The binder covered a mostly helical patch, edged by loops, on the peptidase M1 alanyl aminopeptidase C-terminal domain-containing protein of the Solemya elarraichensis gill symbiont. This surface mixed aromatic and aliphatic side chains with some polar and charged ones. Nothing here was measured: every structure and every effect on binding was computed.

Target sequence: MAALSITVQRCWQPLSQRLLKDFEKRWSDMPLVMDKWFGVQASVPTVETVEAVTALMSHPAFTLTNPNRVRALVGSFAMNNPVAFHRADGAGYTLLADLVIELNDKNPQVAARLVRHMSRWRRYDENRSALMKAQLERIAAIPAISRDVSEIVNRSLT

Starting sequence of the 63-residue minibinder: QSAREKELKAEIKALEEFIELLRKEMESEEFDPSFEKAVEEMIKSLEEELEAIKEELEEVESQ

In silico complex, binder last:
């Protein structure tokens, strides 16, 4: 079961996971290069990239305390990958909102920057607009919401 | 040489290698041609970063 699932995901991506892993081993000590390594993968225009970004958030070189790495992976995903970010089931919005909630206390400026990617929800079709609005409402309801995040979310909903 | 100069040179080499990796992926028999434009845009983005780093290296070396 797991082996078949991994093979199907590998067939959908244009980039060899073996070559990406070999590259990482050679350049893991170079932060700017690793930011690009994450960002390229976040930009692969397939609906399966949502799952790839989720998996990359478990990568040893990824940490929520590194704002450049968060922007390189999740920021690139939200800004540069409309195929995946606006996936019809809303999984891209859920991924983003979960991260905003996690970062709300840890790095509210980064969290606020991320939530802006859903601020223009009204401009999308009815389904995507409803899904983004629901995530904004979920963020608005968290206890102890930061001023930075609250400002963007409340503006987006009004 | 200086730590910054060595760092910039290493970044240049790494980005050149990354660009070559992406170009080789497009030449692969298994490459799905529907992704060609996306990979070309990734390469273009890396080439722009590479050029900026090369310009910074020239500035550092001139000092």
């Amino acid at each position: 079961m797991a082996a078949l699932s991994i093979t199907v995901q590998r067939c959908w991506q244009p980039l060899s996971q073996r070559l990406l892993k070999d590259f990482e081993k050679r350049w893991s000590d170079m932060p700017l290069v690793m930011d690009k390594w994450f960002g390229v993968q976040a930009s692969v225009p397939t609906v399966e990239t949502v799952e790839a970004v989720t998996a990359l958030m478990s990568h040893p070189a990824f940490t929520l305390t590194n704002p450049n790495r968060v922007r390189a992976l999740v920021g690139s995903f939200a800004m540069n990958n409309p195929v995946a970010f606006h996936r019809a089931d809303g999984a891209g919005y859920t991924l983003l909102a979960d991260l905003v909630i996690e970062l709300n206390d840890k790095n509210p400026q980064v969290a606020a920057r991320l939530v802006r990617h859903m601020s223009r929800w009204r401009r999308y079709d009815e389904n995507r607009s409803a899904l983004m609005k629901a995530q904004l409402e979920r963020i608005a309801a968290i206890p102890a919401i930061s001023r930075d995040v609250s400002e963007i979310v409340n503006r987006s909903l009004t | 040489q200086s730590a910054r100069e060595k760092e910039l040179k290493a970044e240049i080499k790494a980005l050149e290698e990354f660009i070559e990796l992406l170009r080789k992926e497009m030449e692969s028999e298994e490459f799905d041609p529907s992704f060609e434009k996306a990979v070309e845009e990734m390469i273009k983005s890396l080439e722009e970063e590479l050029e900026a780093i090369k310009e910074e290296l020239e500035e550092v070396e001139s000092q």

The binder met the target with two helices joined by a loop. Each round made substitutions in the baseline, the best design up to that point, and was compared with it.

Round 1 combined L22I and E25Y in the first helix with M42E in the second, and predicted affinity decreased sharply. L22 had grazed target L15 and V40, E25 had hydrogen-bonded to the backbone of target S16, and M42 had rested on target V40, S43 and V44. The variant had no reliable bound structure. A charge beside those valines may have been costly, but no substitution could be blamed individually.

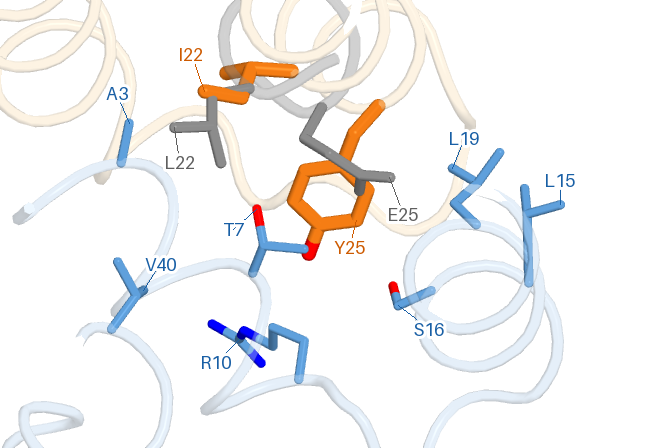
E25Y and L22I are shown near target L15, S16, L19 and V40, with old side chains gray, new ones orange and target residues blue. In every panel, a dashed line is a polar contact in that particular model; the text follows the consensus of the predictions, so the two can differ.

In round 2, F35M made the design far less likely to bind, by the model. F35, in the second helix, had lain against target P14, P45 and T46, and with methionine the binder could not be placed with confidence. A flexible chain may have fitted these loop residues less well than a flat ring.

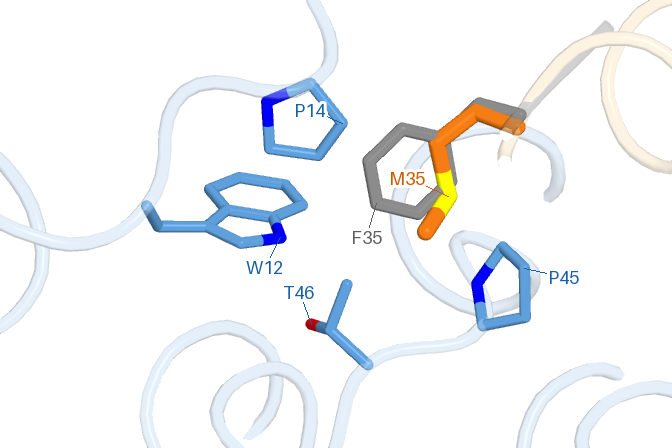
F35M is shown with target W12, P14, P45 and T46.

E25I, in round 3, was predicted to boost binding greatly. The glutamate had touched target L15 and S16, whereas isoleucine gave up the hydrogen bond and packed against target W12, S16 and L20. A hydrocarbon side chain plausibly suited the tryptophan and leucine better than a charged one. Binder L15, L21 and L22 gained contacts with target K36, L20 and V40, respectively, while binder F35 and A38 lost some with the target's loops. This design became the baseline.

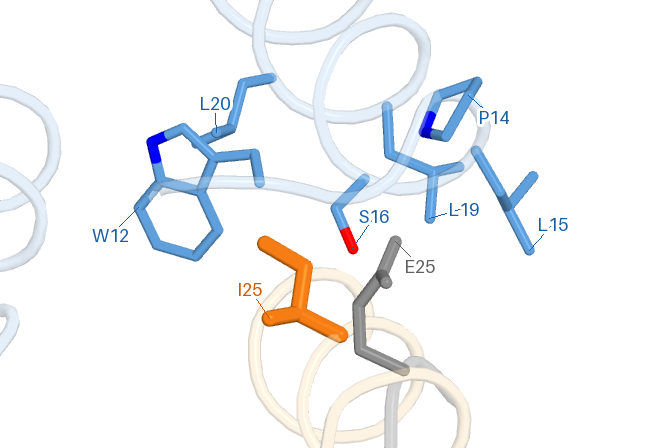
E25I is shown with target W12, S16, L19 and L20.

Round 4 tried L21V in the first helix and gave a much poorer predicted binder. The leucine had sat against target L19, L20 and F23, and the valine variant yielded no trustworthy complex. The shorter side chain may have left that hydrophobic patch underfilled, at least with these neighbors in the binder.

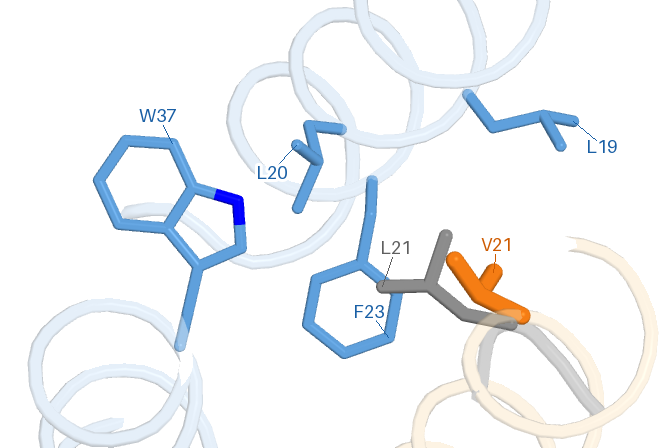
L21V is shown near target L19, L20 and F23, with the variant laid onto the earlier design's pose.

Round 5 joined A14G, L21V and M42N, and the design was predicted to bind more tightly. A14 had packed against target W27 and V33, while glycine only brushed these and target F23. V21 kept target L19 and F23 but no longer reached L20. M42 had no persistent contact in this baseline, whereas asparagine touched target V40 and hydrogen-bonded to S43. Binder F35 and A38 also gained contacts with the target's loops, although a few others were lost elsewhere.

All three substitutions were carried into the new baseline, and none could take the credit alone. Since L21V had been harmful by itself, its effect evidently depended on context. Perhaps smaller side chains together let the helices settle differently.

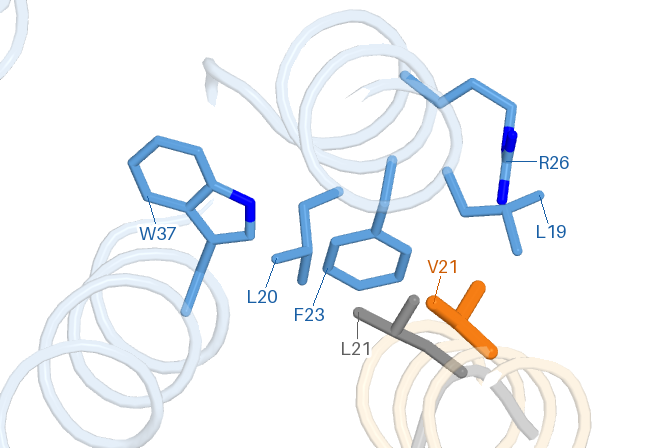
L21V is shown with target L19, L20, F23 and W37.

With F31H in round 6, predicted affinity was essentially unchanged. F31, in the binder's loop, had only skimmed target C11, Q13 and S16, and histidine made no lasting contact. The ring seemed to have contributed little, and the baseline stood.

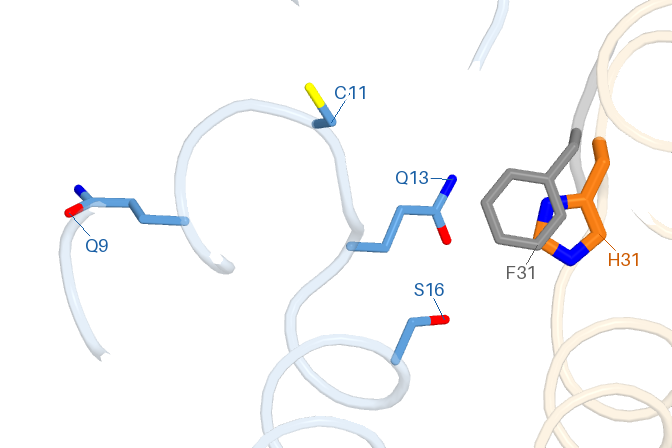
F31H is shown with target C11, Q13 and S16.

Round 7 shortened an acidic side chain in the first helix with E11D, leaving an equally good predicted binder. Both residues touched target L32, so the extra length appeared unnecessary. Binder E30 gained a hydrogen bond to the backbone of target L15, and binder F35 lost target W12, but the shifts brought no net advantage. The substitution was not kept.

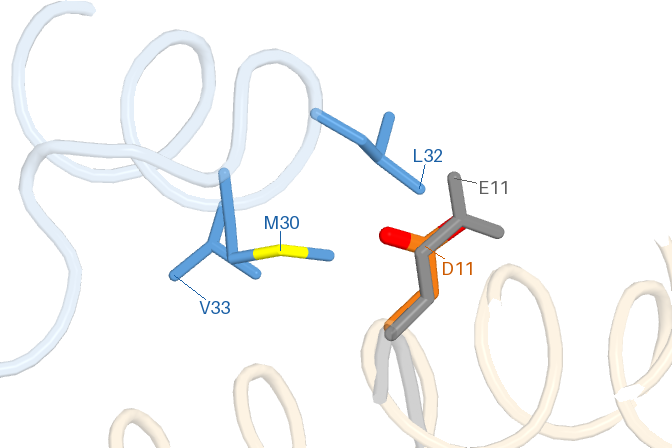
E11D is shown with target M30, L32 and V33.

D32Y, in round 8, was predicted neither to boost nor to diminish binding. The aspartate, in the binder's loop, had no stable partner on the target. Tyrosine reached target V8 and R10, and its backbone hydrogen-bonded to that of target Q9. These added contacts at the rim did not explain the flat result, and the baseline was retained.

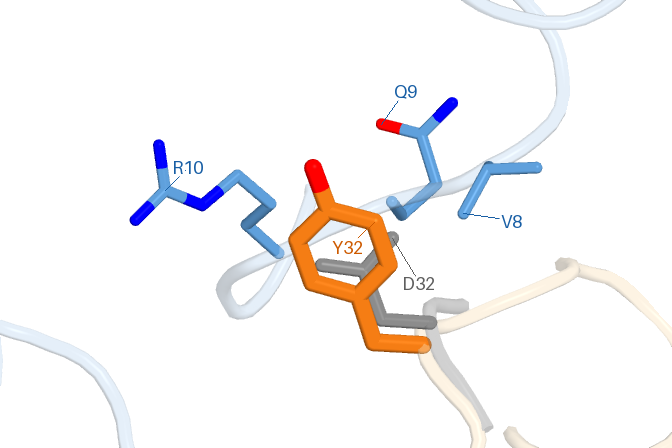
D32Y is shown with target V8, Q9 and R10.

Round 9 introduced G14W, and the design was predicted to bind far more weakly. Glycine had lain in light contact with target F23, W27 and V33, and no dependable complex emerged with tryptophan. The first helix probably passed too close to the target here to admit a large ring, however hydrophobic.

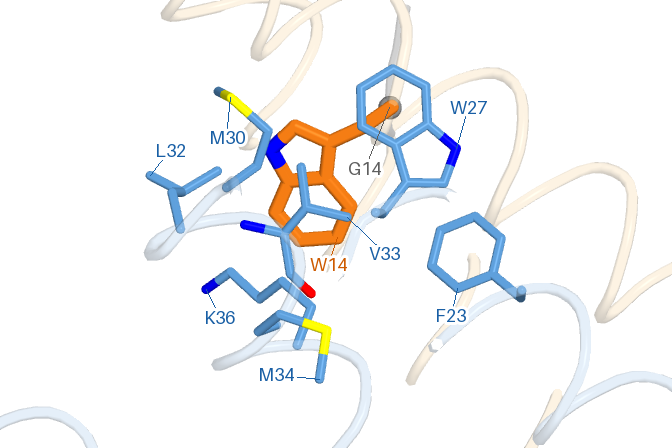
G14W is shown near target F23, W27 and V33, with the variant laid onto the earlier design's pose.

After E29A in round 10, the design was about as likely to bind, by the model. E29, in the binder's loop, had touched target Q13 and L15 and hydrogen-bonded to S16, and alanine lost all of this. Such a bond may be worth little when water can satisfy the same groups. The baseline kept its glutamate.

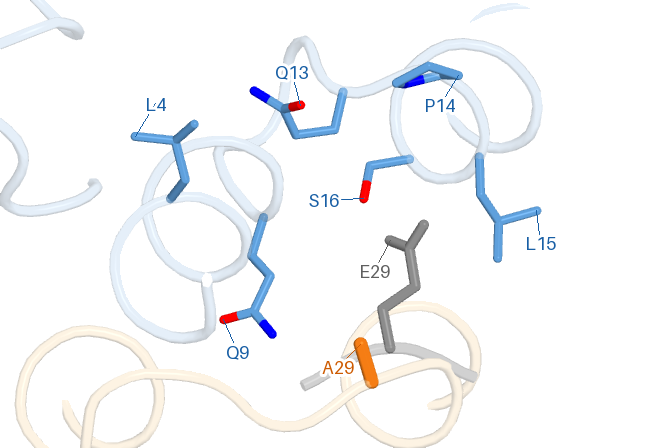
E29A is shown with target Q13, L15 and S16.

Round 11 brought together F18R, I25V and F31K, which were predicted to diminish binding severely. F18, in the first helix, had nestled among target L20, F23, K36, W37 and V40. I25 had covered target W12, S16, L19 and L20, while F31 was peripheral. The variant's position on the target was uncertain. Arginine in a largely nonpolar site beside a lysine was a likely cause, though it was not tested alone.

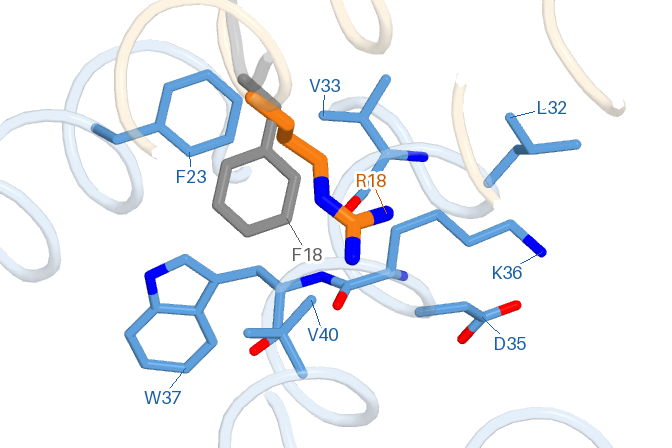
F18R is shown near target F23, K36, W37 and V40, with the variant laid onto the earlier design's pose.

In round 12, V39A left predicted affinity about where it was. The valine, in the second helix, had touched target W12. Alanine did not, and binder F35 lost its contact with that tryptophan too. Packing on W12 from this helix thus seemed dispensable, but the baseline was not displaced.

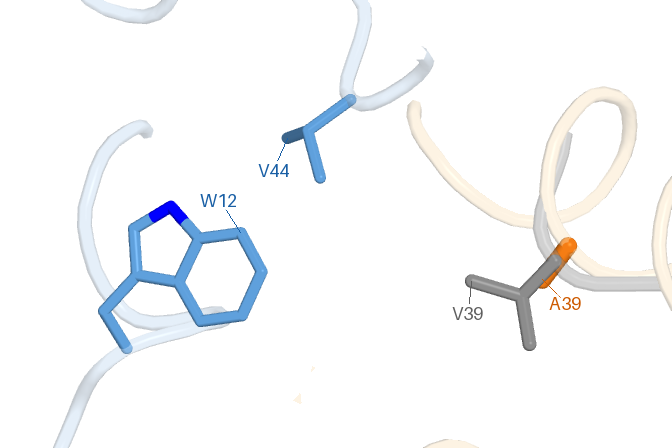
V39A is shown with target W12 and V44.

F35L, in round 13, was predicted to bind about as tightly as the baseline and was not adopted. Phenylalanine had contacted target C11, W12, V44 and T46, while leucine lay against V44 and P45. An aromatic ring was therefore not essential here. The contrast with F35M might reflect leucine's branched shape or the different baseline, and the contacts did not settle which.

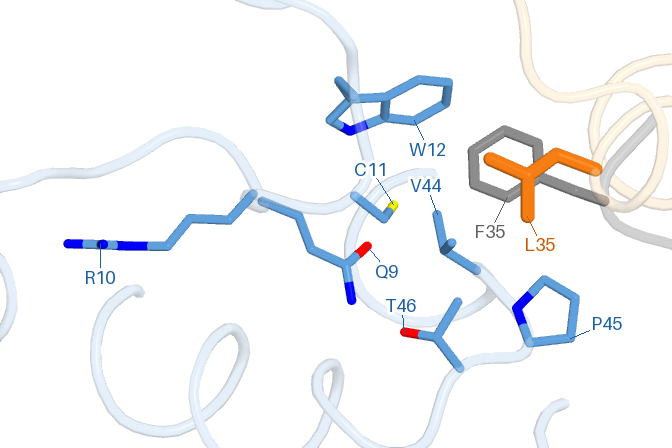
F35L is shown with target W12, V44, P45 and T46.

Round 14 combined G14L, F18Y and F35V, and predicted affinity fell steeply. No credible bound arrangement was found. Leucine may have crowded target W27 and V33, as tryptophan presumably had. Tyrosine may have buried a hydroxyl near target F23 and W37, and valine may have fallen short of the target's loops. Their effects could not be separated.

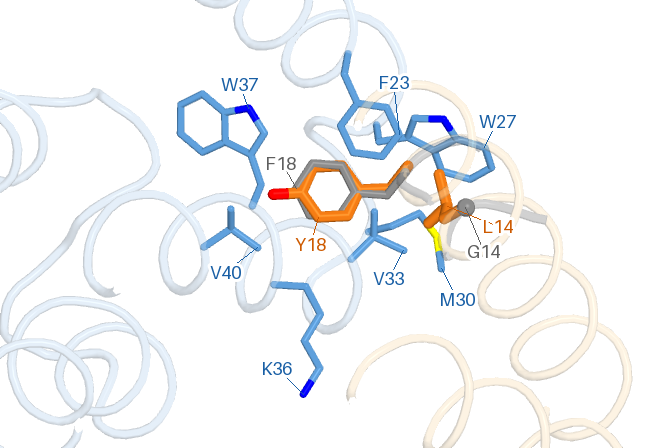
F18Y and G14L are shown near target F23, W27, V33 and W37, with the variant laid onto the earlier design's pose.

N42H, in round 15, made a poorer predicted binder. Histidine still touched target V40 and added G39, but it traded the hydrogen bond to target S43 for one to the backbone of K36. Binder F35 also lost target T46. The small amide apparently fitted beside the serine better than the larger ring did.

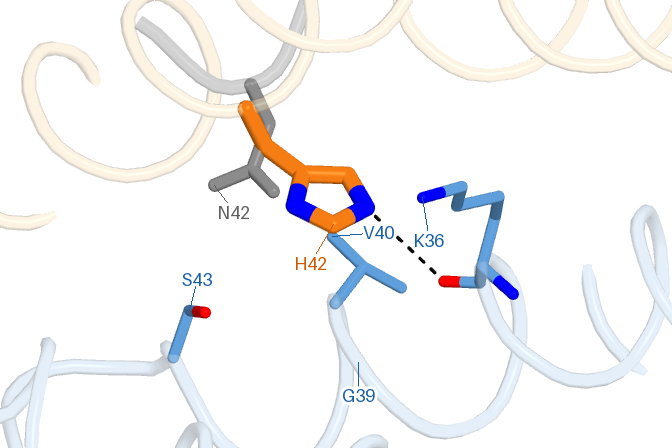
N42H is shown with target K36, G39, V40 and S43.

Round 16 tested I25T, and predicted affinity decreased. Threonine retained only target S16, losing W12, L19 and L20. It branches as isoleucine does but is shorter and polar, which suggested that this site rewarded nonpolar reach.

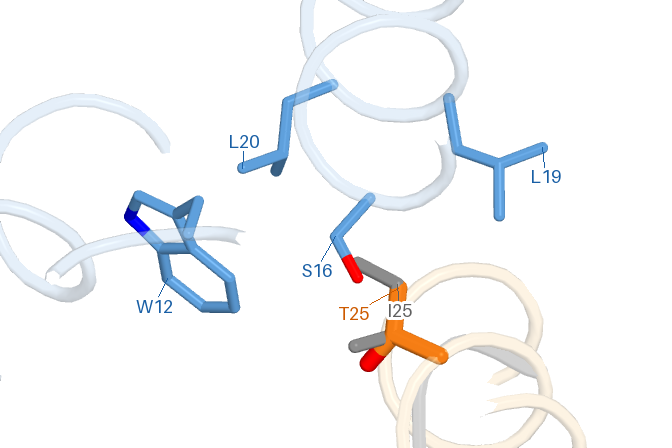
I25T is shown with target W12, S16, L19 and L20.

The best design overall came from round 5. It carried A14G, L21V, E25I and M42N, had a confidently modelled interface, and was predicted to bind far more tightly than the starting design.

Final sequence: QSAREKELKAEIKGLEEFIEVLRKIMESEEFDPSFEKAVEENIKSLEEELEAIKEELEEVESQ

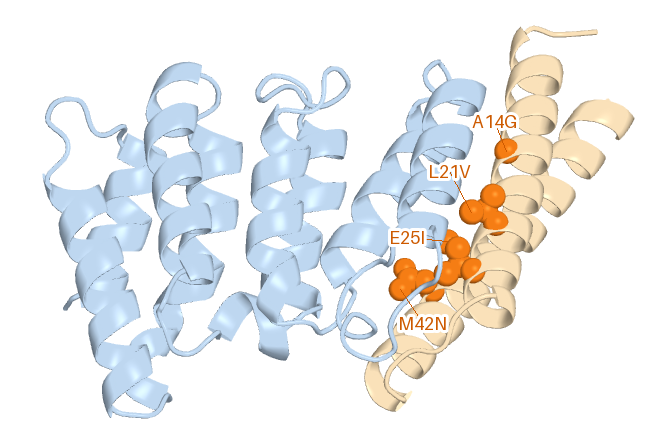
The final complex is shown with the target pale blue, the binder pale orange and the side chains that differ from the start as orange spheres.

On this target, the predictions favored a hydrophobic face along the binder's first helix. Position 25 had the clearest support, with isoleucine spanning target W12, L19 and L20. Phenylalanine at 18 sat among target F23, W37 and V40, although it was only ever replaced alongside other changes. Position 21 held an aliphatic side chain against target L19 and F23, with valine succeeding only in the company of G14 and N42. Position 14 was best kept small.

In the second helix, the predictions favored phenylalanine or leucine at 35 and asparagine at 42, within reach of target S43. Salt bridges from binder E17 to target R26 and from binder E49 to target K36 were present in the first and final designs, but their value went untested. The substitutions tried at binder positions 11, 29, 31, 32 and 39 mattered little. The choices to avoid, by the model, were bulk at 14, a polar or charged residue at 25, histidine at 42 and, less certainly, methionine at 35 or added polarity at 18.